The target is a cyclin-dependent kinases regulatory subunit from amniotes, a small protein that partners the kinases driving the cell cycle. The binder was a nanobody.

Target sequence: LRTIEWYRHVMLPKDIAKLVPKTHLMSESEWRNLGIQQSQGWVHYMTHESEPHILLFRRPPPKKPKK

Starting nanobody: QVQLVESGGGSVQAGGSLRLSCAASGNTSSISLYGWFRQAPGKEREGVAALSSNNGYRYYADSVKGRFTVSLDNAKNTVYLQMNSLKPEDTALYYCAALVYSDDDSGISLDAYAYWGQGTQVTVSA

Co-folded model of the target and the binder:
């Protein structure tokens, strides 16, 4: 069986969204620095093009499939 | 619910110092980020400083780096902004903000909410 990725949106207040880096996608430490509280393993892969207060995260499948 | 009450604003001459306080009450354990924002007349509200409850990381706007310091007293649930070497350009209404998330790890959307104080005026004369 294949593990599929999970996706989520993180919706920030617009004033807080101005603190998000515009030059790169955030590492885990970077988004924790902004007070985003979510479990380990979420990867920031895109900021919404027309809505910069919406951050797109995915959770990649594990290295080894479960039986 | 979180309530924030700012204090410590006032008038000062350029080069002076002020210390702002923001006392948080209510469900303060849920706060992930404390922030100081300011709004001058005719301008958008801008971030000045922030402090992450997750890891203690401190953010400062470029215009205030080296002059302002944010800190937190956890025992009093009070965040401070020490403002040194003040300039007329620092004149603004200063707001304390607290960031809280409404969601857990199982949701497809993680929404953050900001609670705001009423603001405290800082006026710096030339």
């Amino acid at each position: 069986l294949r593990t599929i990725e999970w996706y989520r949106h993180v919706m920030l207040p617009k004033d807080i969204a101005k603190l998000v880096p515009k030059t790169h996608l955030m590492s885990e430490s970077e988004w924790r620095n902004l007070g985003i509280q979510q479990s380990q393993g979420w990867v920031h892969y895109m900021t919404h093009e027309s809505e910069p207060h919406i951050l797109l995260f995915r959770r990649p499948p594990p290295k080894k499939p479960k039986k | 619910q979180v309530q924030l009450v700012e204090s410590g604003g006032g008038s000062v001459q350029a080069g002076g110092s002020l210390r702002l306080s923001c006392a948080a009450s209510g469900n303060t354990s849920s706060i992930s980020l404390y922030g100081w924002f300011r709004q001058a007349p005719g301008k958008e509200r801008e971030g000045v400083a922030a402090l992450s409850s997750n890891n203690g990381y401190r953010y400062y706007a470029d215009s205030v780096k080296g002059r302002f310091t944010v800190s937190l007293d956890n025992a009093k649930n009070t965040v401070y902004l020490q403002m040194n070497s003040l300039k007329p350009e620092d004149t603004a209404l200063y707001y304390c903000a607290a960031l809280v998330y409404s969601d857990d790890d199982s949701g497809i959307s993680l929404d953050a909410y900001a609670y705001w104080g009423q603001g405290t005026q800082v006026t710096v004369s030339a």

The site combined a strand (Tyr7 to Met11), a hydrophobic stretch with two charged residues (Leu12 to Leu19), and a helix end leading into a loop (Arg32 to Ser39). The binder's CDR3 paired with the strand, CDR1 and CDR2 met the helix end and loop, and framework Glu44 and Arg45 formed salt bridges with target Lys18 and Asp15. Numbering is sequential along each chain, with no antibody scheme applied.

All structures and binding outcomes here were computed, and none was measured. Each round edited the working design, the best one up to that point.

## Round 1: Ser52 and Asn54

The predicted binding call for Ser52 to Glu with Asn54 to Trp was a large loss. Both CDR2 residues had hydrogen-bonded to the backbone of target Arg32, and Asn54 also to Ile36 and Gln37. The variant had no reliable pose, but larger side chains probably fitted poorly into this close polar network.

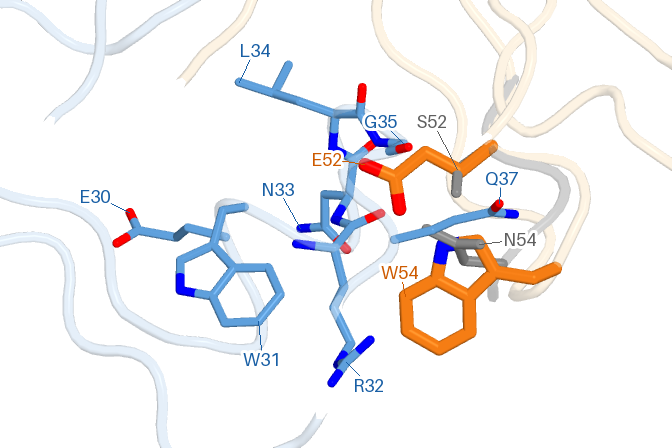
Ser52 to Glu and Asn54 to Trp, overlaid on the earlier pose near target Arg32, Asn33 and Gln37, with old side chains gray, new ones orange and target residues blue. Here and below, any dashes link polar atoms that lie close in one sampled model; some don't hold up in repeat predictions, and the text doesn't count them.

## Round 2: Tyr57 and Gly107

With Tyr57 to Thr and Gly107 to Asp, the complex was predicted to be much less stable. Tyr57 in CDR2 had rested on target Asn33, while Gly107 in CDR3 grazed Arg8. An aspartate might seem to suit an arginine, but replacing glycine also restricts the backbone. No dependable structure emerged to separate the two edits.

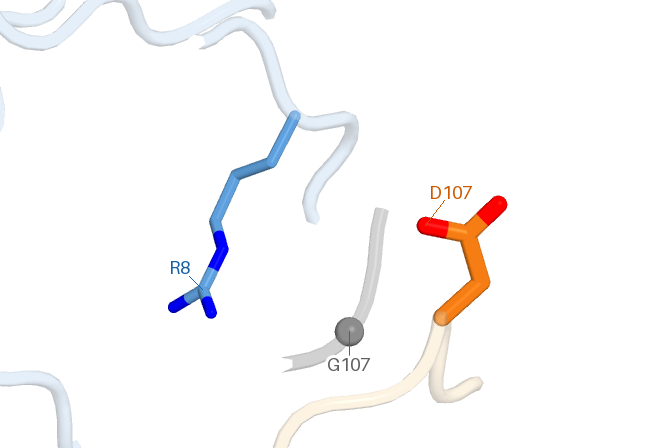
Gly107 to Asp, overlaid on the earlier pose beside target Arg8.

## Round 3: Tyr57 and Tyr101

Against the working design, Tyr57 to Lys with Tyr101 to Lys sharply lowered predicted affinity. The rings had covered target Asn33 and, from position 101 in CDR3, Gly35 and Ile36. The new pose was uncertain, though flexible, charged lysines are plausibly poor substitutes for flat packing surfaces.

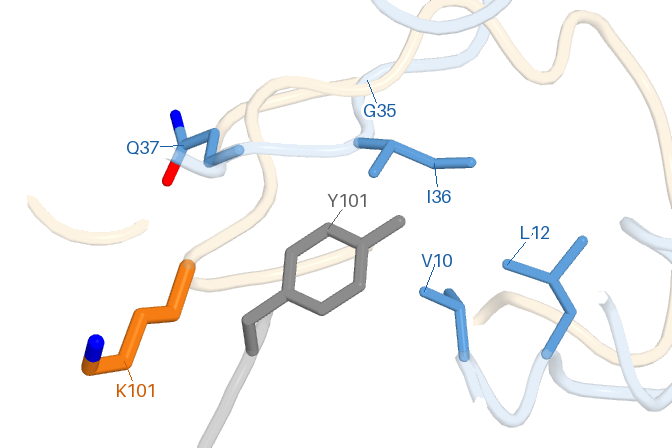
Tyr101 to Lys, overlaid on the earlier pose among target Val10, Leu12, Gly35 and Ile36.

## Round 4: Asn55 and Tyr101

Asn55 to His with Tyr101 to Arg produced far weaker modelled binding. Asn55 in CDR2 had hydrogen-bonded to target Asn33. The variant could not be placed with confidence, and neither edit was isolated, but this was another hint that the greasy surface around target Ile36 disfavors a positive charge.

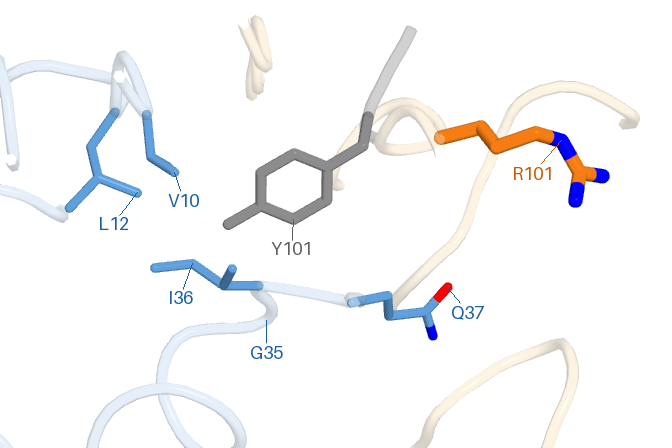
Tyr101 to Arg near target Val10, Leu12, Gly35 and Ile36.

## Round 5: Ser32 and Ser109

Ser32 to Leu with Ser109 to Tyr seemed to hurt predicted binding badly. Ser32 in CDR1 had hydrogen-bonded to the backbone of target Gly35, which a leucine side chain cannot do. Ser109 in CDR3 had only brushed His9 and Met11. Lacking a trustworthy pose, the lost bond and the added bulk both remained suspects.

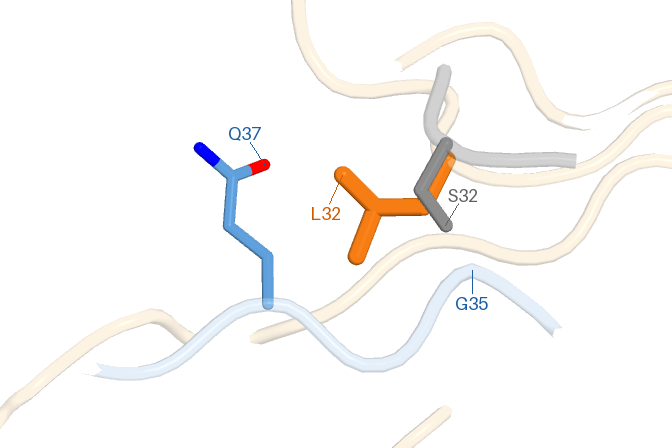
Ser32 to Leu beside target Gly35 and Gln37.

## Round 6: Tyr59

The computed call for Tyr59 to Phe was essentially no change. This CDR2 ring moved from target Leu19 to Asn33 and Leu34, and binder Ser52 lost its hydrogen bond to Arg32. The hydroxyl thus looked dispensable, but the working design kept its tyrosine.

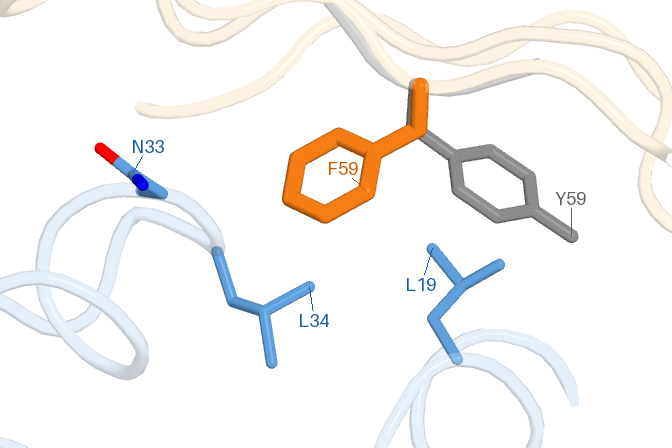
Tyr59 to Phe with target Leu19, Asn33 and Leu34.

## Round 7: Leu99 and Tyr113

Once the binder acquired Leu99 to Lys and Tyr113 to Arg, the expected complex was far less stable. In CDR3, Leu99 had sat against target Pro13 and Ile16, with Tyr113 at the fringe of Pro13. No convincing pose was found; bringing two charges to this nonpolar patch was a likely cost.

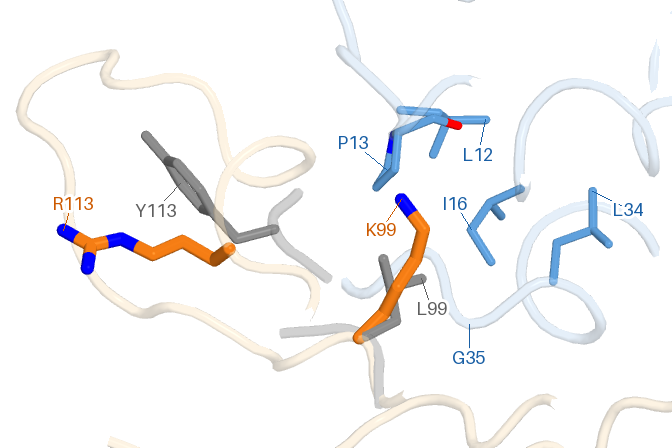
Leu99 to Lys and Tyr113 to Arg, overlaid on the earlier pose near target Leu12, Pro13 and Ile16.

## Round 8: Asn55 and Leu110

Asn55 to Gly with Leu110 to Ile kept predicted affinity near baseline. Gly55 gave up the bond to target Asn33, and Ile110 only skimmed the strand where the CDR3 leucine had made backbone bonds to His9 and Met11. Binder Ser32 and Leu33 also lost contacts. Possibly in compensation, binder Phe37 and Ala50 reached target Leu19, and Ser52 bonded to the Asn33 backbone. Neither edit was kept.

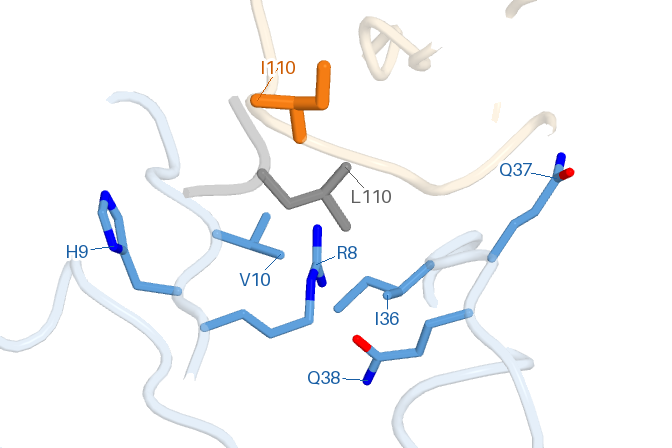
Leu110 to Ile alongside target Arg8, His9 and Val10.

## Round 9: Tyr101 and Leu110

Tyr101 to Phe with Leu110 to Ile produced tighter predicted binding. Phe101 retained target Gly35 and Ile36 and added Val10 and Leu12. Ile110 preserved the backbone bonds to His9 and Met11 while shifting its packing from Val10 to Arg8. Shedding the hydroxyl may have let the ring settle into the hydrophobic patch, although neither edit was tested alone. Both entered the working design.

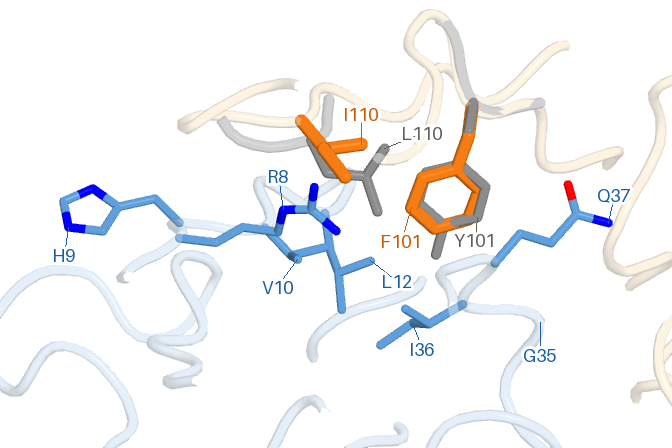
Tyr101 to Phe and Leu110 to Ile among target Arg8, Val10, Leu12 and Ile36.

## Round 10: Tyr57 and Tyr59

Tyr57 to Thr with Tyr59 to Gly appeared to damage modelled binding severely. Thr57 still touched target Asn33 and even gained a hydrogen bond to it. Gly59, however, left Leu19 with no lasting contact in exchange, and binder Leu33 came off target Ile16. One new bond apparently could not repay the loss of two rings.

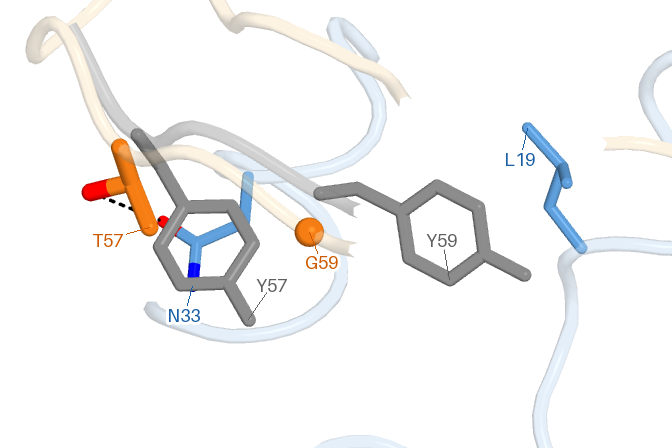
Tyr57 to Thr and Tyr59 to Gly with target Leu19 and Asn33.

## Round 11: Tyr113

The predicted call for Tyr113 to Trp was a heavy loss, and the variant had no credible pose. The tyrosine had scarcely met target Pro13, so its contacts did not explain the result. The larger indole may have crowded the interface or disturbed CDR3.

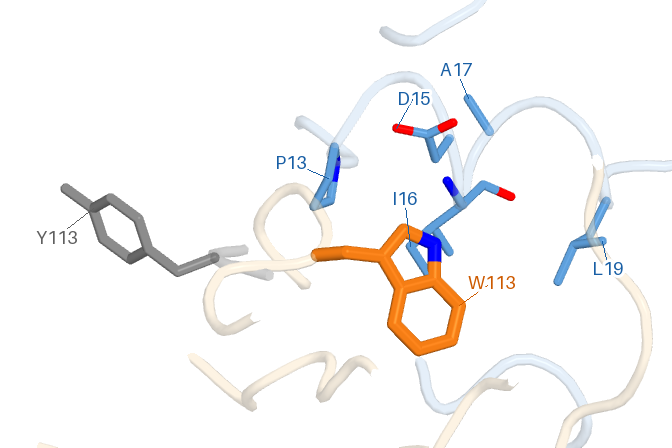
Tyr113 to Trp, overlaid on the earlier pose near target Pro13, Asp15 and Ile16.

## Round 12: Ser106 and Ala112

With Ser106 to Asp and Ala112 to Gly, both in CDR3, the computed complex was much less stable. Ser106 had lightly touched target Arg8, while Ala112 made a backbone bond to Met11 and leaned on Leu12. The variant's placement was unresolved, leaving the cause unclear.

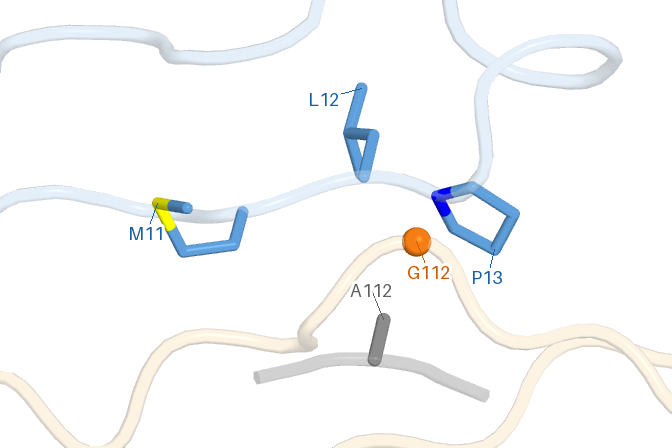
Ala112 to Gly, overlaid on the earlier pose beside target Met11, Leu12 and Pro13.

## Round 13: Tyr59

Relative to the working design, Tyr59 to His lowered predicted affinity. Like phenylalanine earlier, histidine left target Leu19 for Asn33 and Leu34, and it added a hydrogen bond to the Asn33 backbone. Since phenylalanine was tolerated, this position probably preferred a larger, more hydrophobic ring.

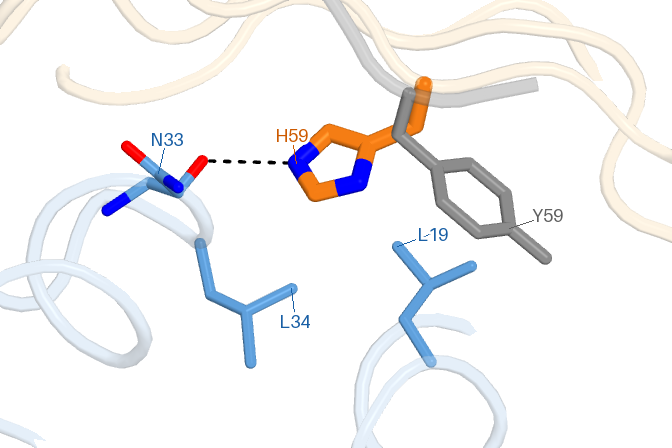
Tyr59 to His with target Leu19, Asn33 and Leu34.

## Round 14: Ser106

Ser106 to Asp alone left predicted binding about unaltered. The serine's slight touch on target Arg8 disappeared, and the aspartate found no stable partner, consistent with a side chain facing solvent. It was not carried forward.

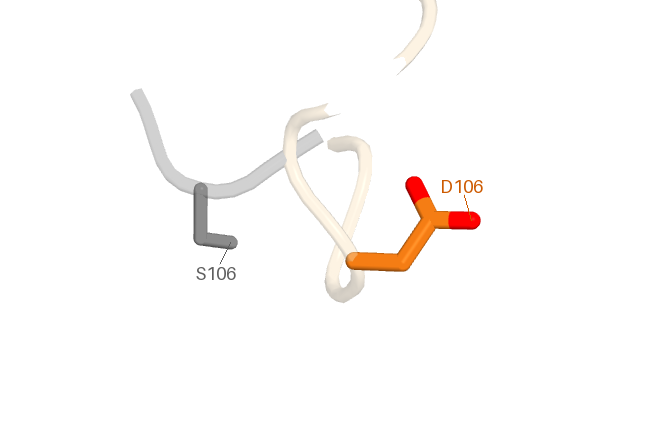
Ser106 to Asp, with the old binder overlaid on the new pose and no target residue close enough to draw.

## Round 15: Ala112

Ala112 to Gly alone seemed to help modelled binding. Glycine kept the backbone bond to target Met11 but lost the packing on Leu12, while binder Leu99 gained contact with Gly35 and Asn54 stopped packing there. Extra backbone freedom may have let CDR3 seat better. The edit joined the working design. The loss in round 12 thus appeared to belong to the combination, for reasons the contacts did not reveal.

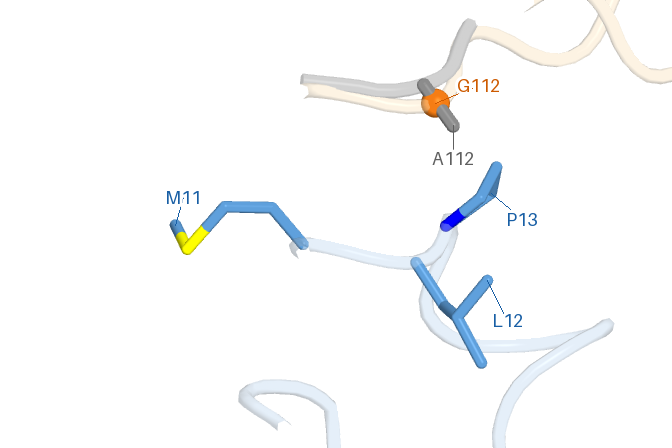
Ala112 to Gly beside target Met11, Leu12 and Pro13.

## Round 16: Asp105 and Ile108

Asp105 to Arg with Ile108 to Leu drew a predicted call of a large loss. In CDR3, Asp105 had by now formed a salt bridge with target Arg8 and hydrogen bonds with Ser39, while Ile108 paired with the His9 backbone. No firm pose resulted. Charge reversal next to Arg8 was the likelier culprit, though it was not isolated.

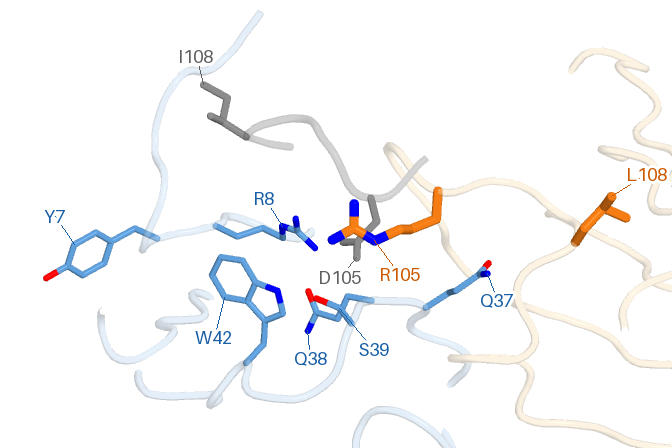
Asp105 to Arg and Ile108 to Leu near target Tyr7, Arg8, Ser39 and Trp42.

## What the target wants

The best design carried Tyr101 to Phe, Leu110 to Ile and Ala112 to Gly. It was predicted to bind far better than the start, with moderate confidence in its interface.

Final nanobody: QVQLVESGGGSVQAGGSLRLSCAASGNTSSISLYGWFRQAPGKEREGVAALSSNNGYRYYADSVKGRFTVSLDNAKNTVYLQMNSLKPEDTALYYCAALVFSDDDSGISIDGYAYWGQGTQVTVSA

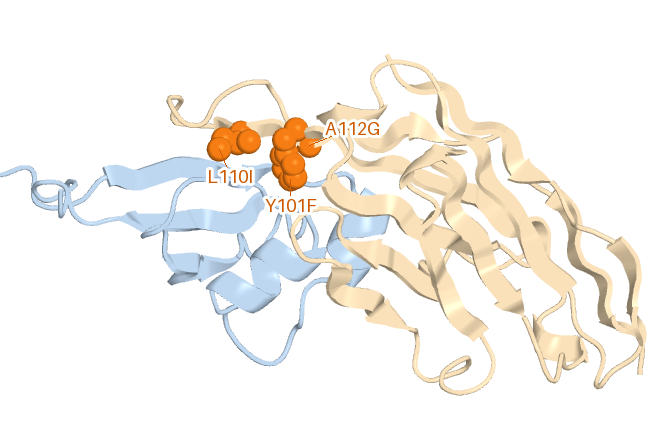
The final complex, target pale blue and binder pale orange, with the side chains at edited positions 101, 110 and 112 as orange spheres.

The predictions favored a CDR3 that paired with target His9 and Met11 through the backbones of Ile108, Ile110 and Gly112. They favored nonpolar side chains over the hydrophobic patch, with Phe101 on target Val10, Leu12 and Ile36, and Leu99 on Pro13 and Ile16. Around target Arg32 to Gln37, the preferred designs kept small hydrogen-bonding residues at binder positions 32, 52 and 54, flanked by Tyr57 and a tyrosine or phenylalanine at 59. Binder Asp105 complemented target Arg8, and the framework salt bridges to Asp15 and Lys18 persisted, though they were never edited.

The predictions disfavored tryptophan at 113 and histidine at 59. On the weaker evidence of paired edits, they also argued against positive charge at 99, 101 or 105, bulk at 32, 52 or 54, and stripping the rings from CDR2.